# Changing a minibinder for a Maricaulis STAS/SEC14 domain-containing protein

The target is a STAS/SEC14 domain-containing protein from Maricaulis.

Target sequence: MYTEDGFELRPIGDTMEIYASGEQFHETRPPVIAAFQALTSRVPVTKVLCDVRLAAYILDPTELEMRARTTARALAGYRTALVCLANQHELMERTAGNIRSQGGTVELFSSKGAAREWLSGKDDCRSDAKAVSAV

Starting binder: MKYYFVPRRFEDGEVYVYVYLNPRARGEPLGVLIYRRKDDTVRFESYRRLSERAQREIIAAFREVMS

Predicted structure:
């Protein structure tokens, strides 16, 4: 229920859906983190779907790193699906790497449908994938 | 992919998305898509002389990206 500065936060079931839209600048570092924390303190969620396909990040390398690190700190405790376009993959992989380094679970998707399916599915890792195929 | 979408501004609950035929998004855009997620509405304002069919194709391509 948050819609400001090109972000929308929507708690749906056990998932927080986050949508980023339009140009994203470092100087407008979002009160989105505060809004996310306030909302999750009231509505228990364990999962995040973050769709950035309609965002354009106007950030230099230092700003990108700071944003990736700050975002990862906020998302470290969640199962997170990042939905992005092919031309956003490098930025989103940097964010995903930061999330994983802090103990978070994250995967990248090109569609919201695939992301929702993964969020509702079994917890996967490389060893689990091999075990499934062996049976 | 025939059309390329470049988000620009977000204003009053609407995102303004420039539309290009060029994958490098250079030169003049074909127009702007205005999308409101709250009610999932999209409209296209053409900057070029485009047929109704072309404008419908642009909207349909955008819908596919967002599906």
């Amino acid at each position: 229920m948050y819609t400001e500065d090109g972000f929308e936060l929507r708690p749906i079931g056990d998932t927080m859906e986050i949508y980023a839209s339009g140009e994203q600048f470092h100087e407008t570092r979002p009160p989105v983190i505060a809004a996310f924390q306030a909302l999750t303190s009231r509505v228990p969620v364990t999962k995040v779907l973050c769709d950035v396909r309609l965002a354009a990040y106007i950030l230099d390398p230092t700003e990108l790193e700071m944003r990736a690190r700050t975002t990862a700190r906020a998302l470290a405790g969640y199962r997170t699906a990042l939905v992005c376009l092919a031309n956003q993959h490098e930025l989103m992989e940097r964010t995903a790497g930061n999330i994983r380094s802090q103990g978070g679970t994250v995967e990248l998707f090109s569609s919201k449908g695939a992301a929702r399916e993964w969020l509702s599915g079994k917890d996967d890792c490389r060893s689990d994938a091999k075990a499934v195929s062996a049976v | 992919m025939k059309y390329y979408f470049v988000p620009r501004r977000f204003e009053d609950g609407e995102v303004y998305v420039y539309v290009y035929l060029n994958p490098r998004a250079r030169g003049e855009p074909l127009g702007v898509l205005i999308y409101r997620r709250k009610d999932d509405t999209v409209r296209f304002e053409s900057y070029r002389r485009l047929s109704e069919r072309a404008q419908r194709e642009i909207i349909a391509a955008f819908r596919e990206v967002m599906s």

Every structure and outcome here comes from computer prediction, not from measurement.

## 1. F10E+Y35Q

Q: The binder's strand residue F10 rests against target T3, G6 and S21, and its Y35 against target L54. Colleagues disagree over whether F10E+Y35Q binds better or worse. What would you tell them?

A: It is predicted to bind worse, so the starting design remains the current lead. E10 hydrogen-bonds to target S21, but Q35 only grazes L54. The pose shifts, adding some contacts but breaking binder R8's bonds to target E23. Giving up two aromatic surfaces probably costs more than the new contacts repay.

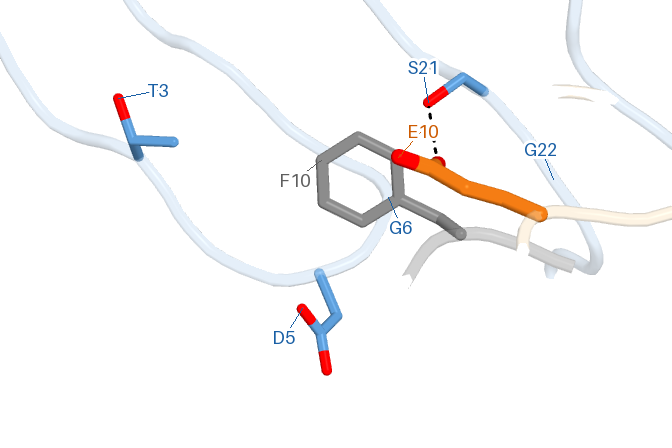
F10E near target T3, D5, G6 and S21, with the old side chain gray, the new one orange and target residues blue. Dashes in these pictures mark polar contacts in a single prediction; the text follows the consensus of the predictions, so the two can differ.

## 2. R37V+S67D

Q: Binder loop residue R37 forms a salt bridge with target E8, touches Y19 and hydrogen-bonds to S21. The backbone of binder S67 bonds to target R53. What happens to affinity with R37V+S67D?

A: Predicted affinity falls sharply, and no reliable pose emerges. Valine has neither arginine's reach nor its charge, a plausible cause, though S67D may contribute.

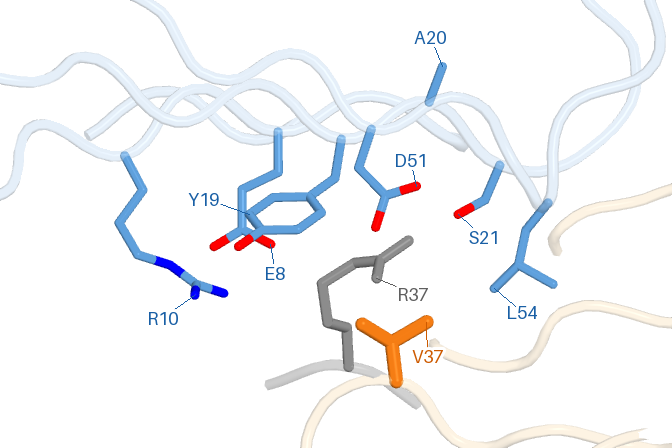
R37V with target E8, R10, Y19 and S21.

## 3. P7M+R8E

Q: In the binder's first strand, P7 lies against target L54 and A55, while R8 holds target E23 by a backbone hydrogen bond and a salt bridge. Is P7M+R8E affinity-enhancing, affinity-reducing or neutral?

A: Strongly affinity-reducing, by prediction, with no dependable placement on the target. E8 on the binder could repel target E23, and methionine lacks proline's compact, rigid ring. Either might be responsible.

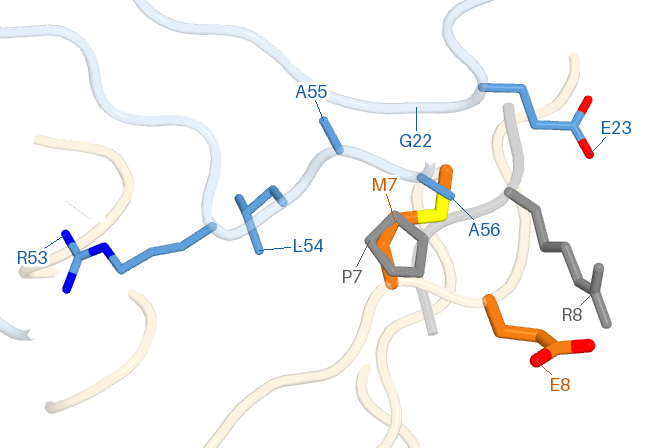
P7M+R8E beside target E23, L54 and A55.

## 4. P7L+F62Y

Q: Binder P7 touches target L54 and A55, and F62 reaches L54 from the binder's helix. Is P7L+F62Y worth synthesizing for tighter binding?

A: No, it is expected to bind far worse, and its pose is uncertain. Both changes keep hydrophobic surface, so that alone seems insufficient. Proline's shape may matter, or tyrosine's hydroxyl may sit badly.

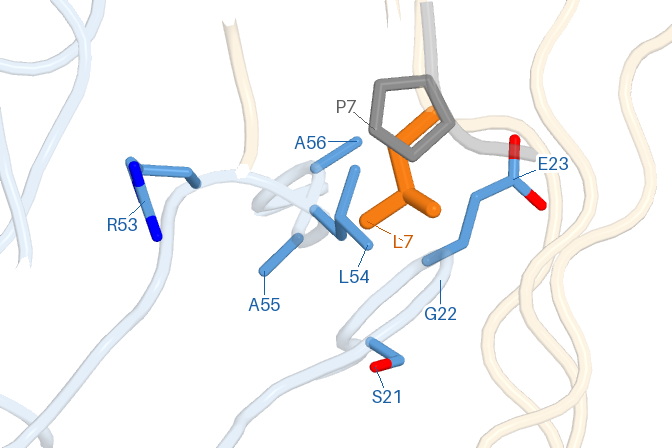
P7L, laid onto the earlier design's pose, near target L54, A55 and A56.

## 5. R9G+F10Y

Q: Binder R9 just brushes target G22, and F10 lies on target T3, G6 and S21. Imagine the current lead with R9G+F10Y. How does its affinity compare?

A: Modelled affinity is lower. Y10 keeps G6 and S21 but loses T3. Binder V15 gains target L54, yet R37's salt bridge to target E8 goes, as do backbone bonds to target E23 and R53. Glycine may loosen the strand, which would explain such scattered losses.

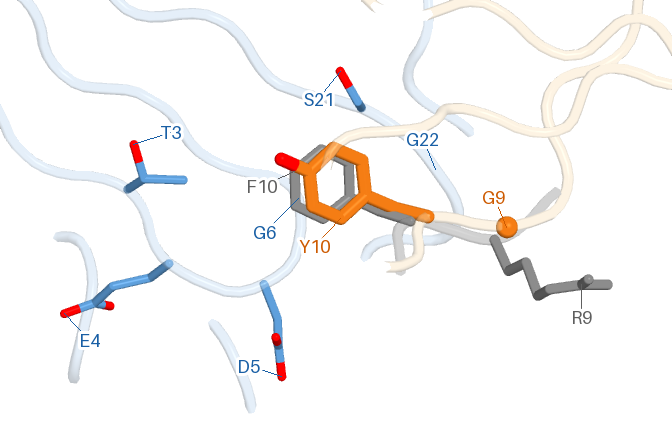
R9G+F10Y near target T3, G6, S21 and G22.

## 6. R8V+R37T

Q: Binder R8 pairs with target E23, and binder R37 with target E8. Your verdict on R8V+R37T: tighter, looser or the same?

A: Much looser in the prediction, with no convincing complex. Two short, uncharged side chains cannot make either salt bridge, but we cannot tell whether both losses matter.

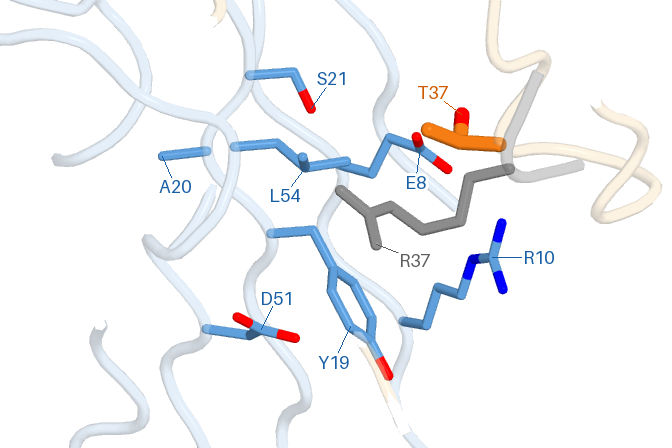
R37T, laid onto the earlier design's pose, with target E8, Y19 and S21.

## 7. R8Y+R37S

Q: R8Y+R37S replaces the same binder arginines, the partners of target E23 and E8. One colleague expects stronger binding, another weaker. What is your opinion?

A: The prediction is far weaker binding, without a settled pose. Serine can hydrogen-bond, but is probably too short to span target E8, Y19 and S21 as R37 does. Tyrosine's part is unresolved.

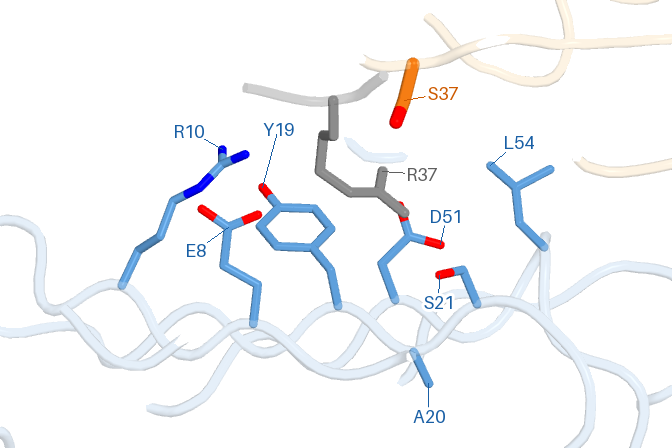
R37S facing target E8, Y19 and S21.

## 8. P7D+V15S

Q: Binder P7 sits on target L54 and A55, and V15, in the second strand, on target S21. What does P7D+V15S do to affinity?

A: Computed affinity drops steeply, and the binder cannot be placed reliably. Both changes make nonpolar contacts polar, and burying aspartate against leucine and alanine is likely costly.

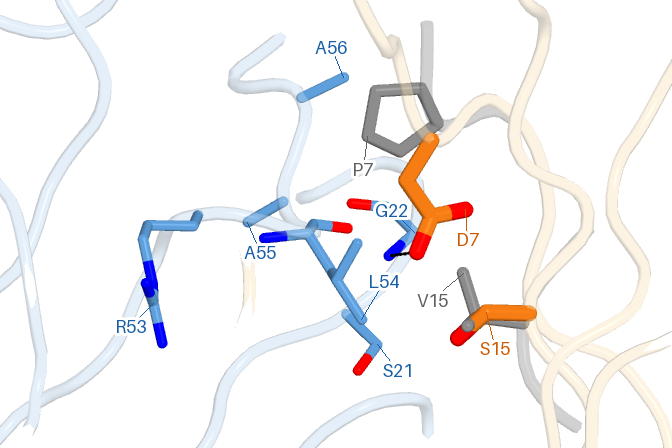
P7D+V15S near target S21, L54 and A55.

## 9. R8L+F62T

Q: Binder R8 bonds to target E23, and binder F62 leans on target L54. How would you categorise the effect of R8L+F62T on affinity?

A: Heavily reducing, according to the model, which finds no trustworthy pose. Threonine may be too small to reach L54 from the helix, and leucine offers E23 no polar partner. Their effects cannot be separated.

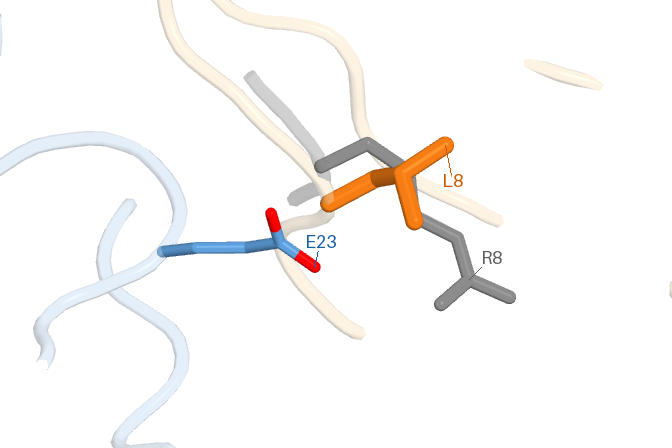
R8L beside target E23.

## 10. P7D+R37V

Q: Binder P7 contacts target L54 and A55, while binder R37 contacts target E8, Y19 and S21. If tighter binding is the goal, is P7D+R37V worth making?

A: No, predicted binding is far poorer, with no clear docking position. Each change has already appeared in a variant that fared badly, which strengthens the suspicion that these positions matter without proving it for either.

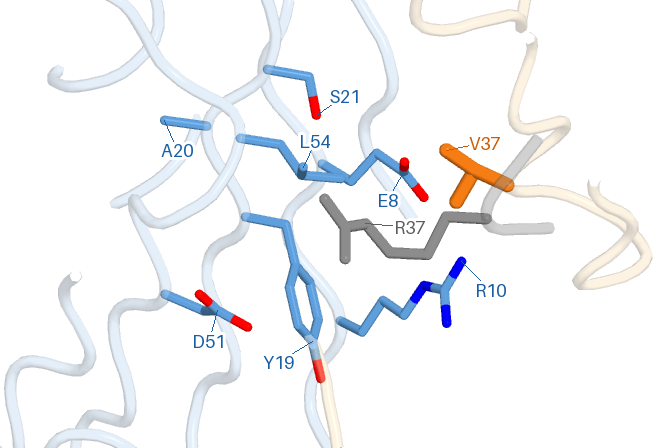
R37V, laid onto the earlier design's pose, near target E8, Y19 and S21.

## 11. R8Q+F10K

Q: Binder R8 bonds to target E23, and binder F10 covers target T3, G6 and S21. Picture a version differing only by R8Q+F10K. Is its affinity higher, lower or similar?

A: Higher, by prediction, and it becomes the current lead. Q8 only skims target E23 and A56, so the old salt bridge is dispensable here. K10 hydrogen-bonds to target S21. Binder F5 gains a backbone bond to target N87, and binder P7 and R9 meet target L85 and E23, while a few contacts with target S21 and R53 lapse.

Variant 1 makes those same gains yet fares worse. The difference may be that lysine suits the neighbourhood of acidic target D5 better than glutamate does, or that binder Y35 is kept.

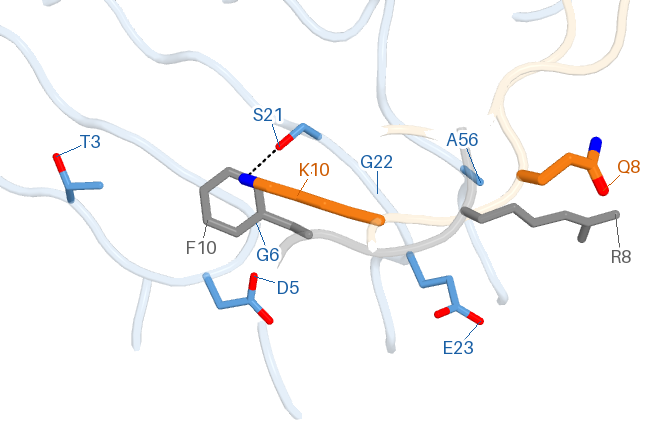
R8Q+F10K with target D5, G6, S21, E23 and A56.

## 12. A25F+F62W

Q: Binder loop residue A25 has no lasting target contact, and binder F62 rests on target L54. With A25F+F62W, is binding tighter, looser or unchanged?

A: Tighter, as modelled, and both changes join the current lead. F25 reaches target N87, and W62 stays on L54. Binder V6 and R37 also gain target N87 and L54 respectively, though P7's contact with target L85 and M66's backbone bond to target R53 disappear. The larger rings probably extend the buried surface, but neither can be credited alone.

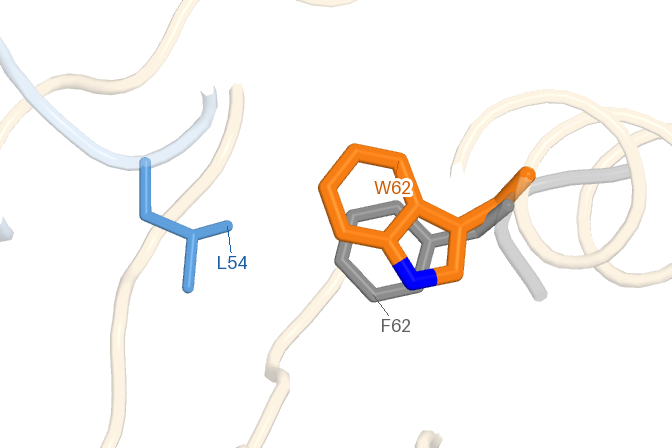
F62W beside target L54.

## 13. F5M+S67K

Q: Binder F5 bonds through its backbone to target N87, and the terminal S67 now only grazes target R53, S111 and K112. Colleagues are split on whether F5M+S67K strengthens binding. Does it?

A: No, it is predicted to weaken it, and the current lead stands. M5 keeps the backbone bond, and K67 hardly meets the target, so the contacts do not explain the decline. Positive charge near target R53 and K112 is one possibility.

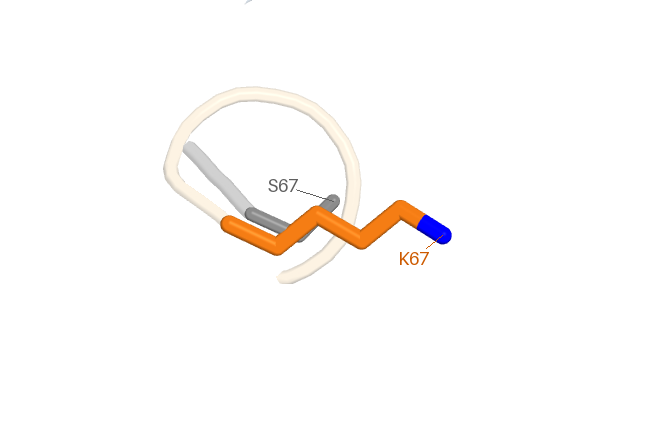
S67K, with no target residue close enough to be drawn.

## 14. P7D+Y35F

Q: Binder P7 and Y35, the latter in the third strand, both lie against target L54, and P7 also meets A55. How does affinity respond to P7D+Y35F?

A: Expected affinity plunges, and no credible pose remains. Y35F removes only a hydroxyl, so aspartate on this nonpolar patch is the likelier cause, consistent with variants 8 and 10.

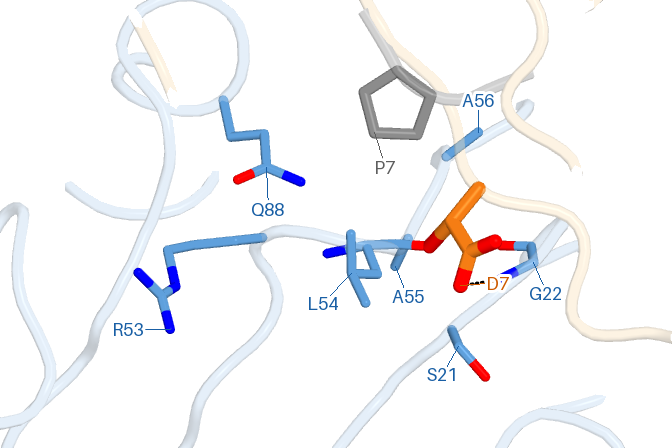
P7D near target L54, A55 and A56.

## 15. K10F+F25A

Q: Binder K10 touches and hydrogen-bonds to target S21, and binder F25 lies on target N87. Would you class K10F+F25A, which restores two starting residues, as enhancing, reducing or neutral?

A: Sharply reducing, in the prediction. F10 touches target D5, G6 and S21 but cannot make the side-chain hydrogen bond, and A25 loses steady contact. Binder V6 and R9 also let go of target N87 and E23, and R37's salt bridge to target E8 breaks. At least one of K10 and F25 appears to support the wider interface.

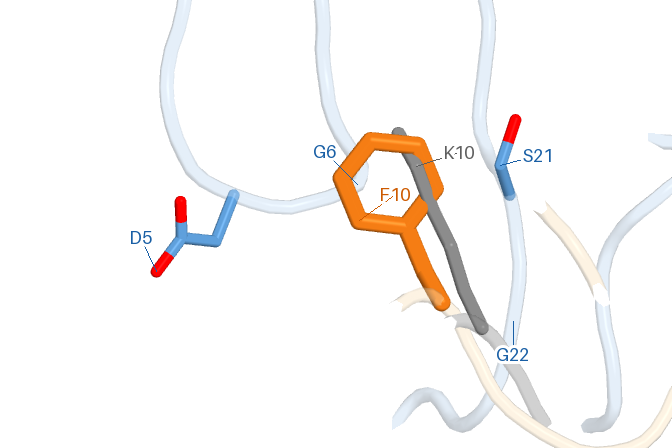
K10F with target D5, G6 and S21.

## 16. V6H+V15L

Q: In the current lead, binder V6 rests on target N87 and binder V15 on target L54. Does V6H+V15L merit synthesis as a tighter binder?

A: No, computed binding is much worse, and the pose is unreliable. Both replacements are bulkier and lack valine's strand-favoring branched shape, so crowding or a disturbed sheet could be responsible.

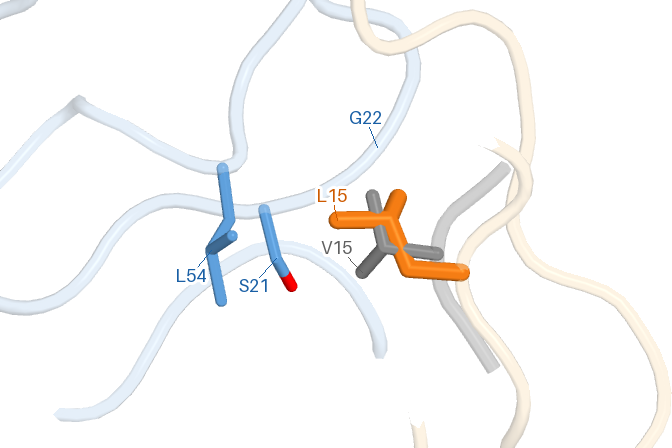
V15L near target S21, G22 and L54.

## 17. V17L+R24Q

Q: Neither binder V17, in the second strand, nor binder R24, in a loop, steadily touches the target. Suppose we introduce V17L+R24Q. How does affinity compare with the current lead's?

A: Predicted affinity is higher, and this becomes the current lead. Neither new residue makes steady contact, and the only gain is binder P7 reaching target A56. The contacts explain little, though the changes may adjust how the binder presents its first strand.

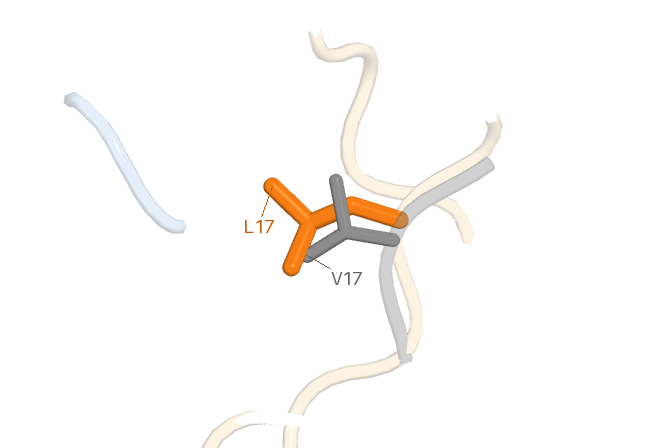
V17L, with no target residue near enough to appear.

## 18. P7L+Y35R

Q: Binder P7 now spans target L54, A55 and A56, and binder Y35 lies on L54. What is your verdict on P7L+Y35R: tighter, looser or the same?

A: Far looser, by prediction, with no firm pose, so the current lead stays. Leucine may not fit where proline does, and arginine brings charge to a hydrophobic contact, close in sequence to target R53.

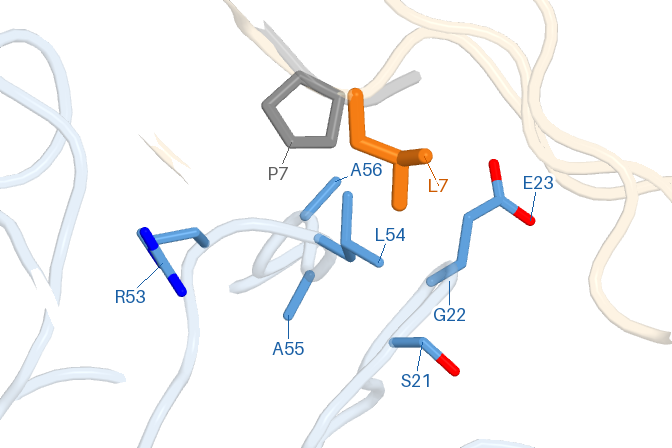
P7L near target L54, A55 and A56.

## What the predictions favor

The best design is variant 17, carrying R8Q+F10K+V17L+R24Q+A25F+F62W. It is predicted to bind far better than the start, with a confidently modelled interface.

Final binder: MKYYFVPQRKEDGEVYLYVYLNPQFRGEPLGVLIYRRKDDTVRFESYRRLSERAQREIIAAWREVMS

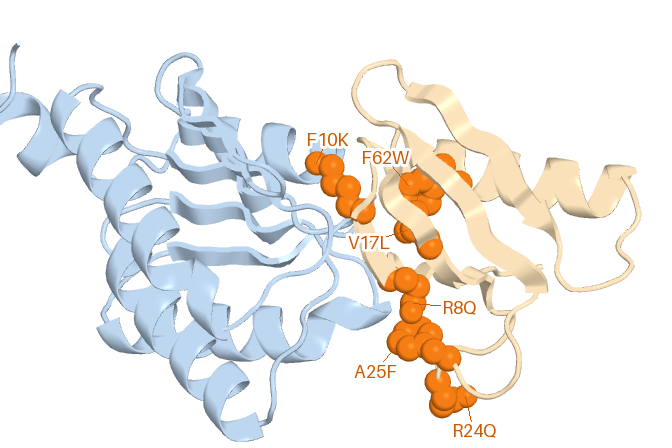
The whole final complex, with the target pale blue, the binder pale orange and side chains that differ from the start as orange spheres.

The predictions favor a hydrophobic cluster around target L54, supplied by binder P7, V15, Y35, W62 and M66, with the hydrocarbon part of R37. Proline looks best kept at 7, since every variant replacing it loses a reliable pose. At 62, tryptophan appears in an improved design, whereas tyrosine and threonine do not.

Around that cluster, the models favor long, positive side chains. In the final design, binder K10 forms a salt bridge with target D5 and hydrogen-bonds to S21. Binder R37 pairs with target E8 and lies on Y19, despite the like charge of target R10 nearby. Binder R9 rests against target E23, while position 8 can do without its salt bridge when it is glutamine.

At the edges, an aromatic F25 and a compact V6 on the binder meet target N87, with F25 also covering A86. Backbone bonds from binder F5 to target N87 and from binder V65 to target R53 complete the interface.

The predictions argue against charged or small polar residues facing target L54, short side chains at binder 37, and enlarging binder valines 6 and 15 together. Because all changes come in pairs, each single-position preference remains an inference.